Scientist: How does a small helical protein hold a surface that mixes exposed hydrophobic side chains, bare glycine backbone and charged groups? That is the problem at this site on RelE, an addiction module toxin from Streptococcus.

The target sequence is MDYKEQDGLKRYRLEISDTVLKKLADIELYIAENYSKISAKNKVTEIFDALSGLEIFPHGGFSIDERFGVRLDDTWETRGVPLKKDYLALYLIDENNSVVVVTDLFSTKSDYIKALKKD

The starting minibinder is MMTYEEIMKALKELKEKYKDDELIQEYLKVFMKMLEDNKDFDPDINLEMFENFLELIRKYLEEKAKQ

Co-folded model of the target and the binder:
Amino acid sequence: MDYKEQDGLKRYRLEISDTVLKKLADIELYIAENYSKISAKNKVTEIFDALSGLEIFPHGGFSIDERFGVRLDDTWETRGVPLKKDYLALYLIDENNSVVVVTDLFSTKSDYIKALKKD
Amino acid sequence: MMTYEEIMKALKELKEKYKDDELIQEYLKVFMKMLEDNKDFDPDINLEMFENFLELIRKYLEEKAKQ
Repeated sequence: MDYKEQDGLKRYRLEISDTVLKKLADIELYIAENYSKISAKNKVTEIFDALSGLEIFPHGGFSIDERFGVRLDDTWETRGVPLKKDYLALYLIDENNSVVVVTDLFSTKSDYIKALKKD
Repeated sequence: MMTYEEIMKALKELKEKYKDDELIQEYLKVFMKMLEDNKDFDPDINLEMFENFLELIRKYLEEKAKQ
């Protein structure tokens, strides 16, 4: 008798691209200048906390490529997840290495569909 | 077309049905929080994400049954 129950909870390493880090810095600066430093820090914290859910359940987002008729990455399907209704994060799943790469971030109030189709 | 309330009801039923499965409970915690935070975002996208969640749970249960 040779069976062992593996711990079934798979964890992914989250990698945030330089593009997203720059956009987060821009968001923080905009909110700090137009509202308050406390609100800016809270928003950035909320975004990072929401992104951390991808370490556990990245398959819970939706397909950007399928929904919008695009192909943003040559290798992997681009997926999206809304973040506190204000932002949409784009990400890839490298299942073989258990890595989620967050590739872009858009305001949901922007014409992000037009931006997606420029690539 | 399921409303947000109907989706949440279905998720709560799954939470009770699989209360002894720690992995399903963690998936539910993450997904339900994301959906609650974004309930007003886009009902069609929220439904797609719910359907994706159910498929991943189905695949997990299928794989668990092989062990």

Colleague: It has to cover the greasy patches while leaving polar groups with partners or water. Nothing here comes from an assay: the structures and all effects on binding are a model's predictions.

Scientist: Take binder Met49, in helix 3, which lies against the target's Gly61, Phe62 and Pro82. If we make Met49→Tyr, do we lose affinity?

Colleague: Yes, predicted affinity falls sharply. Tyrosine touches Gly61 and hydrogen-bonds to its backbone, but gives up Phe62 and Pro82, and the binder shifts. A rigid ring probably cannot follow the surface as flexible methionine does.

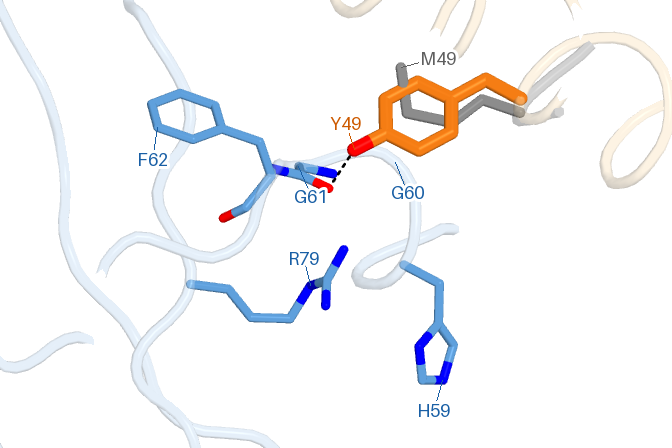
Met49→Tyr near target Gly61 and Phe62, with the old binder laid onto the new pose, the old side chain gray, the new one orange and target residues blue. Only one of the repeated predictions is pictured each time, with dashes for its possible hydrogen bonds; some don't hold up in repeat predictions, and the text doesn't count them.

Scientist: Binder Asn52, a turn along, hydrogen-bonds to the backbone of target Gly61. Imagine a mutant differing from the parent sequence only by Asn52→Gln. How would its affinity compare?

Colleague: Lower, by the prediction. The hydrogen bond goes, glutamine only grazes the target, and the pose moves. The extra methylene seems to carry the amide past its partner.

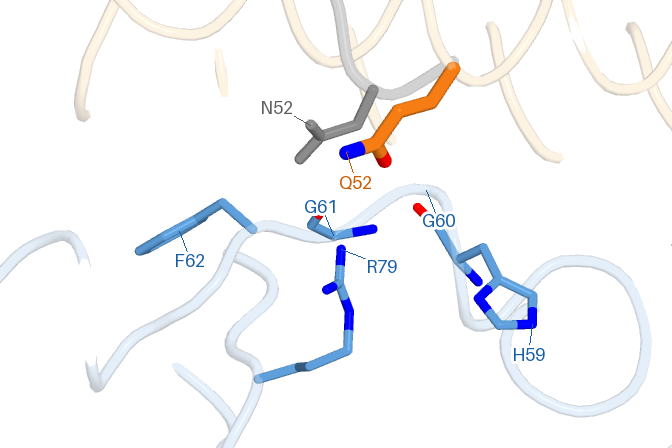
Asn52→Gln beside target His59, Gly60, Gly61 and Arg79.

Scientist: Back to binder Met49, over the target's Gly61, Phe62 and Pro82. What's the likely effect of Met49→Phe?

Colleague: Likely a large loss in binding. The ring keeps Gly61 and Phe62 but misses Pro82, and binder Asn38 loses its hydrogen bond to that proline's backbone. With no hydroxyl to blame, ring shape looks like the trouble.

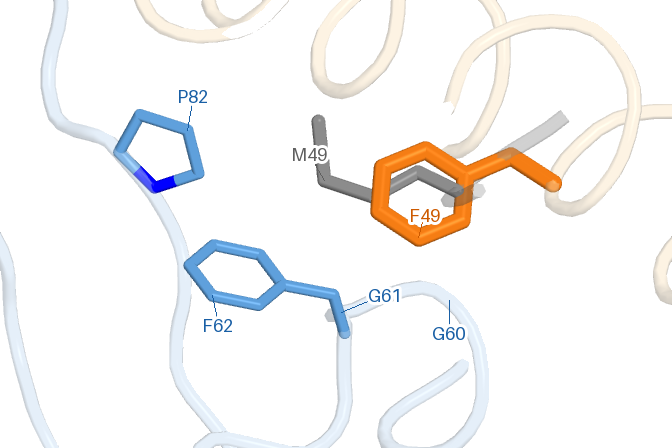
Met49→Phe with target Gly61, Phe62 and Pro82.

Scientist: Binder Ile45, also in helix 3, rests on target Phe62 and Arg67. Is the Ile45→Phe mutant better, worse or the same as the parent sequence?

Colleague: Much worse, as modelled. Phenylalanine meets the same partners, but binder Glu48 loses its hydrogen bond to the backbone of target Ser63. The added bulk may disturb the fit next door.

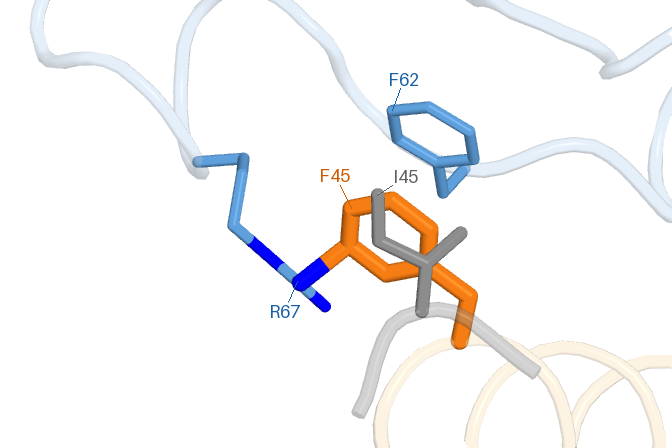
Ile45→Phe against target Phe62 and Arg67.

Scientist: In helix 2, binder Phe31 touches target Phe57. Suppose Phe31→Asp were present. Would this become a poorer binder?

Colleague: No, it is predicted to be about as good as before. Aspartate still reaches Phe57, and binder Val30 now does too, perhaps compensating. The binder's Tyr27 loses target Phe57 and its Met34 loses target Pro82, so those losses alone need not be costly. We keep the parent sequence.

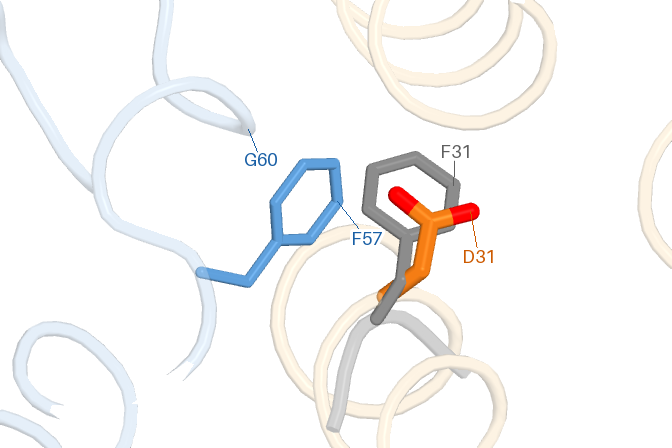
Phe31→Asp near target Phe57 and Gly60.

Scientist: Binder Glu26, in the same helix, touches target Leu9 and Ile56 and forms a salt bridge with Arg11. If we make Glu26→Leu, do we lose affinity?

Colleague: No, computed affinity is kept. Leucine retains both hydrophobic contacts without the salt bridge. That charge pair may be worth little, or better hydrophobic contact may offset it. Glutamate stays.

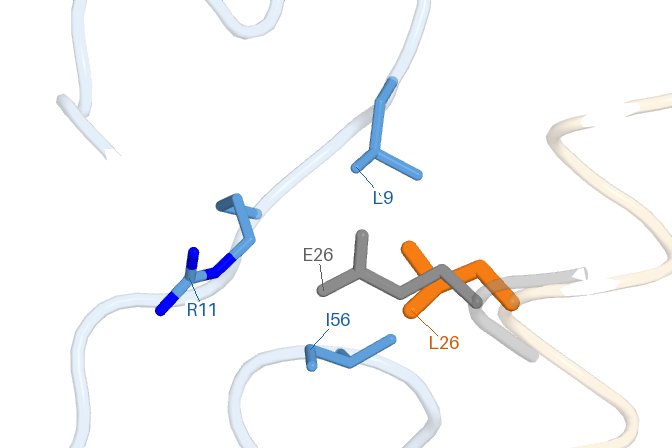
Glu26→Leu with target Leu9, Arg11 and Ile56.

Scientist: Binder Phe41, in the loop between these helices, lies against target Pro82 and Thr108. Imagine only Phe41→Glu is changed. How would affinity compare?

Colleague: It is expected to be far lower. Glutamate still touches Pro82 but not Thr108. Presumably a carboxylate, which is costly to take out of water, is a poor substitute for the ring's broad nonpolar face.

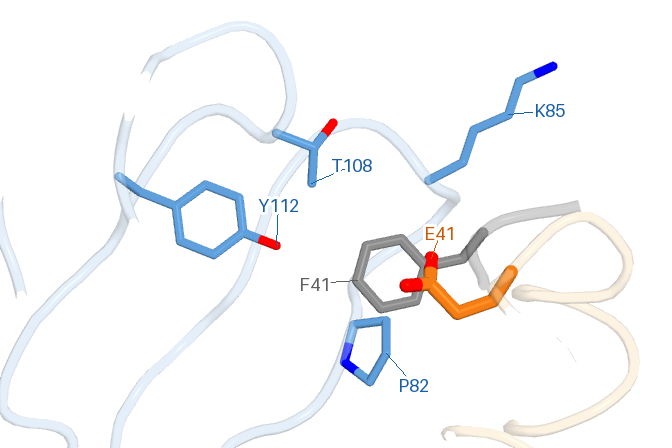
Phe41→Glu among target Pro82, Lys85, Thr108 and Tyr112.

Scientist: Early in helix 3, binder Asp44 hydrogen-bonds through its backbone to target Arg67. What's the likely effect of Asp44→Thr?

Colleague: Likely a loss in binding. Threonine makes a hydrogen bond to Arg67, yet binder Asn38 loses its bond to the backbone of target Lys85. A side chain branched so close to the backbone may alter the helix start and the preceding loop.

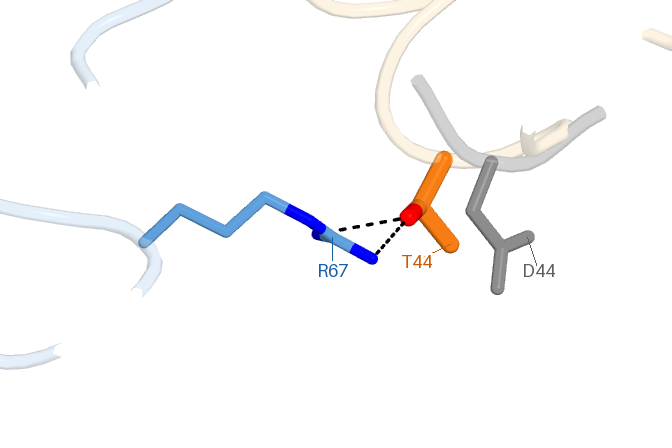
Asp44→Thr beside target Arg67.

Scientist: Farther down helix 3, binder Leu56 contacts target Phe57 and His59. Is Leu56→Ser better, worse or the same?

Colleague: Better, in the prediction, and this mutant becomes the parent sequence. Serine keeps the Phe57 contact and lets go of His59. A small polar group may crowd that target loop less, though the contacts alone don't establish why it helps.

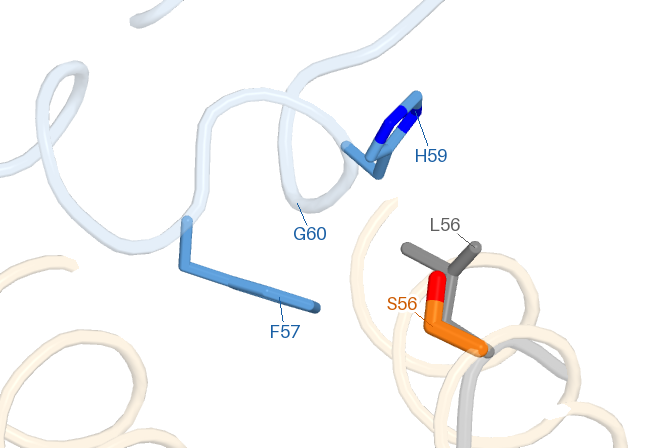
Leu56→Ser near target Phe57, His59 and Gly60.

Scientist: In this parent sequence, binder Leu23 in helix 2 touches target Gly8 and Leu9. Suppose Leu23→Thr were added. Would it become a poorer binder?

Colleague: No, a better one is predicted, so the parent sequence now carries both mutations. Threonine touches only Leu9. Binder Val30 gains target Phe57, while binder Glu26 loses its salt bridge to target Arg11 and most of its contact with Ile56. The smaller side chain may let the helix settle toward Phe57.

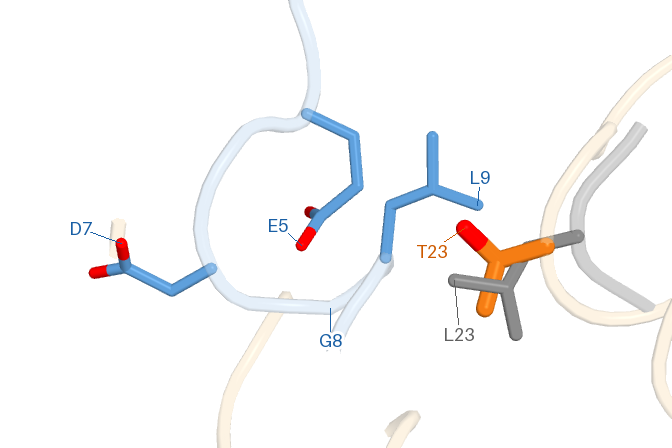
Leu23→Thr beside target Asp7, Gly8 and Leu9.

Scientist: Return to binder Asp44 and its backbone hydrogen bond with target Arg67. If we make Asp44→Gln, do we lose affinity?

Colleague: No, modelled affinity holds, and the parent sequence stands. Glutamine only brushes Arg67, so neither that bond nor the negative charge seems essential. Glutamine is unbranched near the backbone, which fits the idea that threonine's shape was the problem.

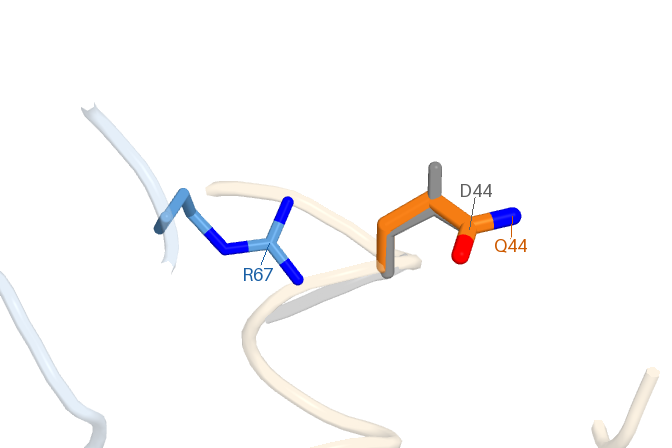
Asp44→Gln beside target Arg67.

Scientist: Binder Met34, in helix 2, sits against the target strand at Val81 and Pro82. Imagine a mutant differing only by Met34→Ile. How would it compare?

Colleague: Its predicted affinity is roughly unchanged. Isoleucine keeps Val81 and drops Pro82, which other binder residues still cover. A shorter hydrophobic side chain apparently suffices, but the mutation isn't carried forward.

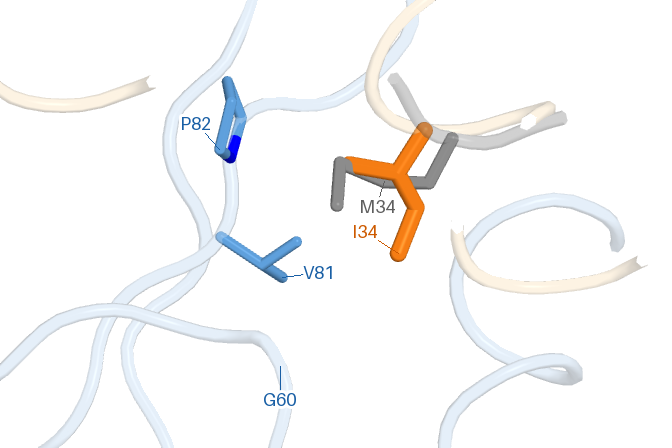
Met34→Ile with target Gly60, Val81 and Pro82.

Scientist: Binder Glu26 now only skims target Ile56. What's the likely effect of Glu26→Gly?

Colleague: Likely a loss in binding. Glycine hardly meets Ile56 either, but farther off, binder Met34 loses target Pro82 and binder Asp44 loses its bond to target Arg67. Since leucine was tolerated here earlier, I suspect glycine's flexibility loosens the helix.

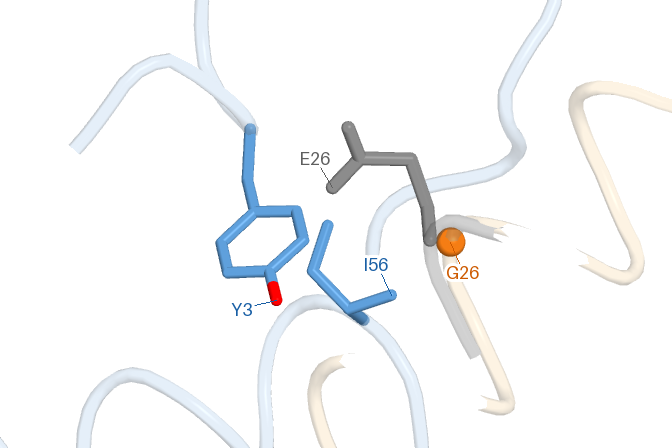
Glu26→Gly near target Tyr3 and Ile56.

Scientist: In the current parent sequence, binder Met49 touches target Gly60 as well as Gly61, Phe62 and Pro82. Is Met49→Tyr better, worse or the same in this setting?

Colleague: It is predicted to be far worse. The mutant can't be placed reliably on the target, so I can't describe its contacts. The result agrees with the earlier suggestion that a ring fits badly here.

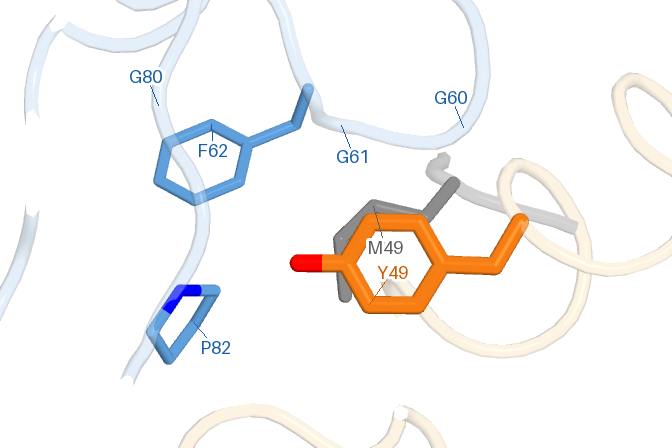
Met49→Tyr with target Gly60, Gly61, Phe62 and Pro82.

Scientist: Late in helix 2, binder Asp37 lies against target Lys84 and forms a salt bridge with it. Suppose Asp37→Ser were present. Would this become a poorer binder?

Colleague: Yes, a much poorer one is expected. Serine touches target Leu83 and hydrogen-bonds to the backbone of Lys84, and its own backbone bonds to that of Lys85. The salt bridge is gone, and binder Tyr27 loses target Ile56. Losing the charge may matter, especially with binder Lys33 near Lys84 in the parent sequence. But the Phe31→Asp mutant lost that bridge at no evident cost, so it is probably not the whole explanation.

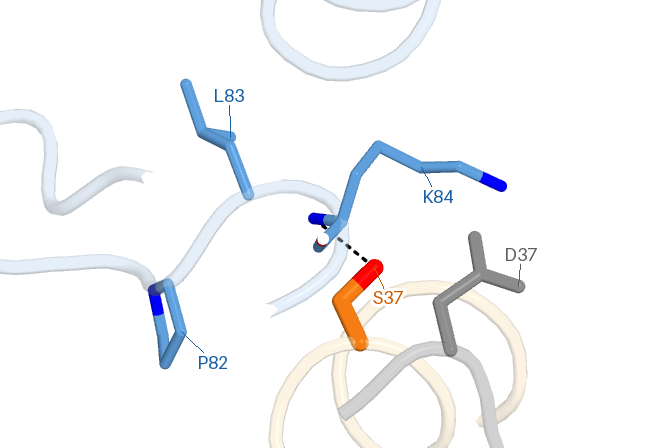
Asp37→Ser beside target Pro82, Leu83 and Lys84.

Scientist: Binder Phe53, in helix 3, meets target Phe57. If we make Phe53→Gln, do we lose affinity?

Colleague: Yes, computed affinity drops steeply. Glutamine still touches Phe57, but binder Tyr27 and Val30 both lose it, and binder Phe31 loses target Gly60. The ring probably organizes the hydrophobic cluster around Phe57 in a way an amide cannot.

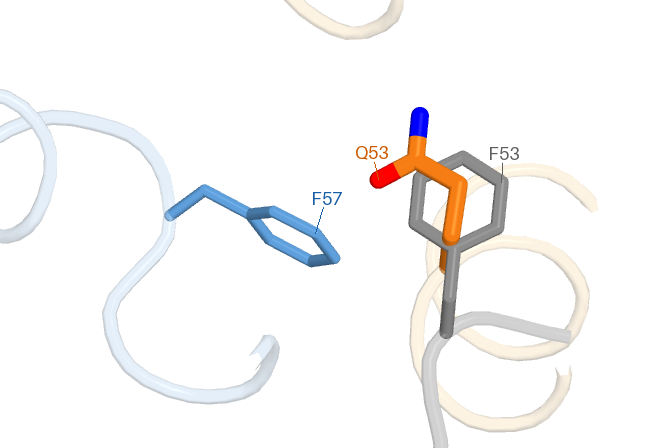
Phe53→Gln against target Phe57.

Scientist: Which design comes out best overall?

Colleague: The one with Leu23→Thr/Leu56→Ser. It is predicted to bind far better than the starting design, and its interface is modelled with confidence.

Its sequence is MMTYEEIMKALKELKEKYKDDETIQEYLKVFMKMLEDNKDFDPDINLEMFENFLESIRKYLEEKAKQ

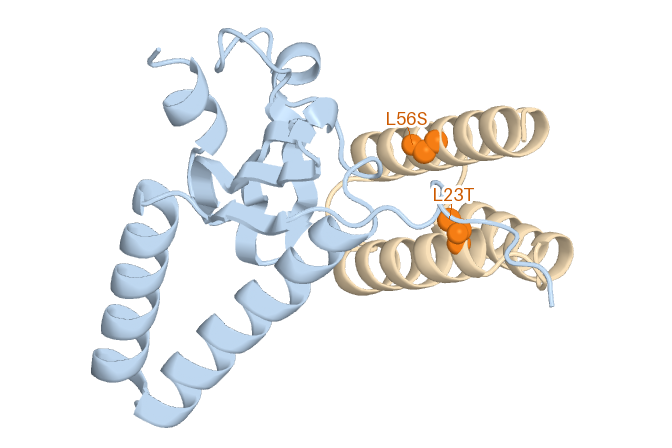
The whole final complex, with the target pale blue, the binder pale orange and the side chains at positions 23 and 56 as orange spheres.

Scientist: So what does this target want from a binder?

Colleague: The predictions favor a closely fitted hydrophobic center. On the binder, that means flexible Met49 over the target's glycine loop, Phe62 and Pro82, compact Ile45 against target Phe62 and Arg67, and aromatic rings at 41 and 53, facing target Pro82 and Phe57 respectively. They also favor the short amide of binder Asn52 for the backbone of target Gly61, and binder Asp37 opposite target Lys84. Binder Asn38 and Glu48 hydrogen-bond to the target backbone too, though no mutant tests them directly.

At binder positions 23 and 56, small polar side chains are preferred to leucine, while 26, 31, 34 and 44 allow some substitution. The predictions argue against rings at 45 or 49, polar replacements at 41 or 53, a longer amide at 52, serine at 37, threonine at 44 and glycine at 26.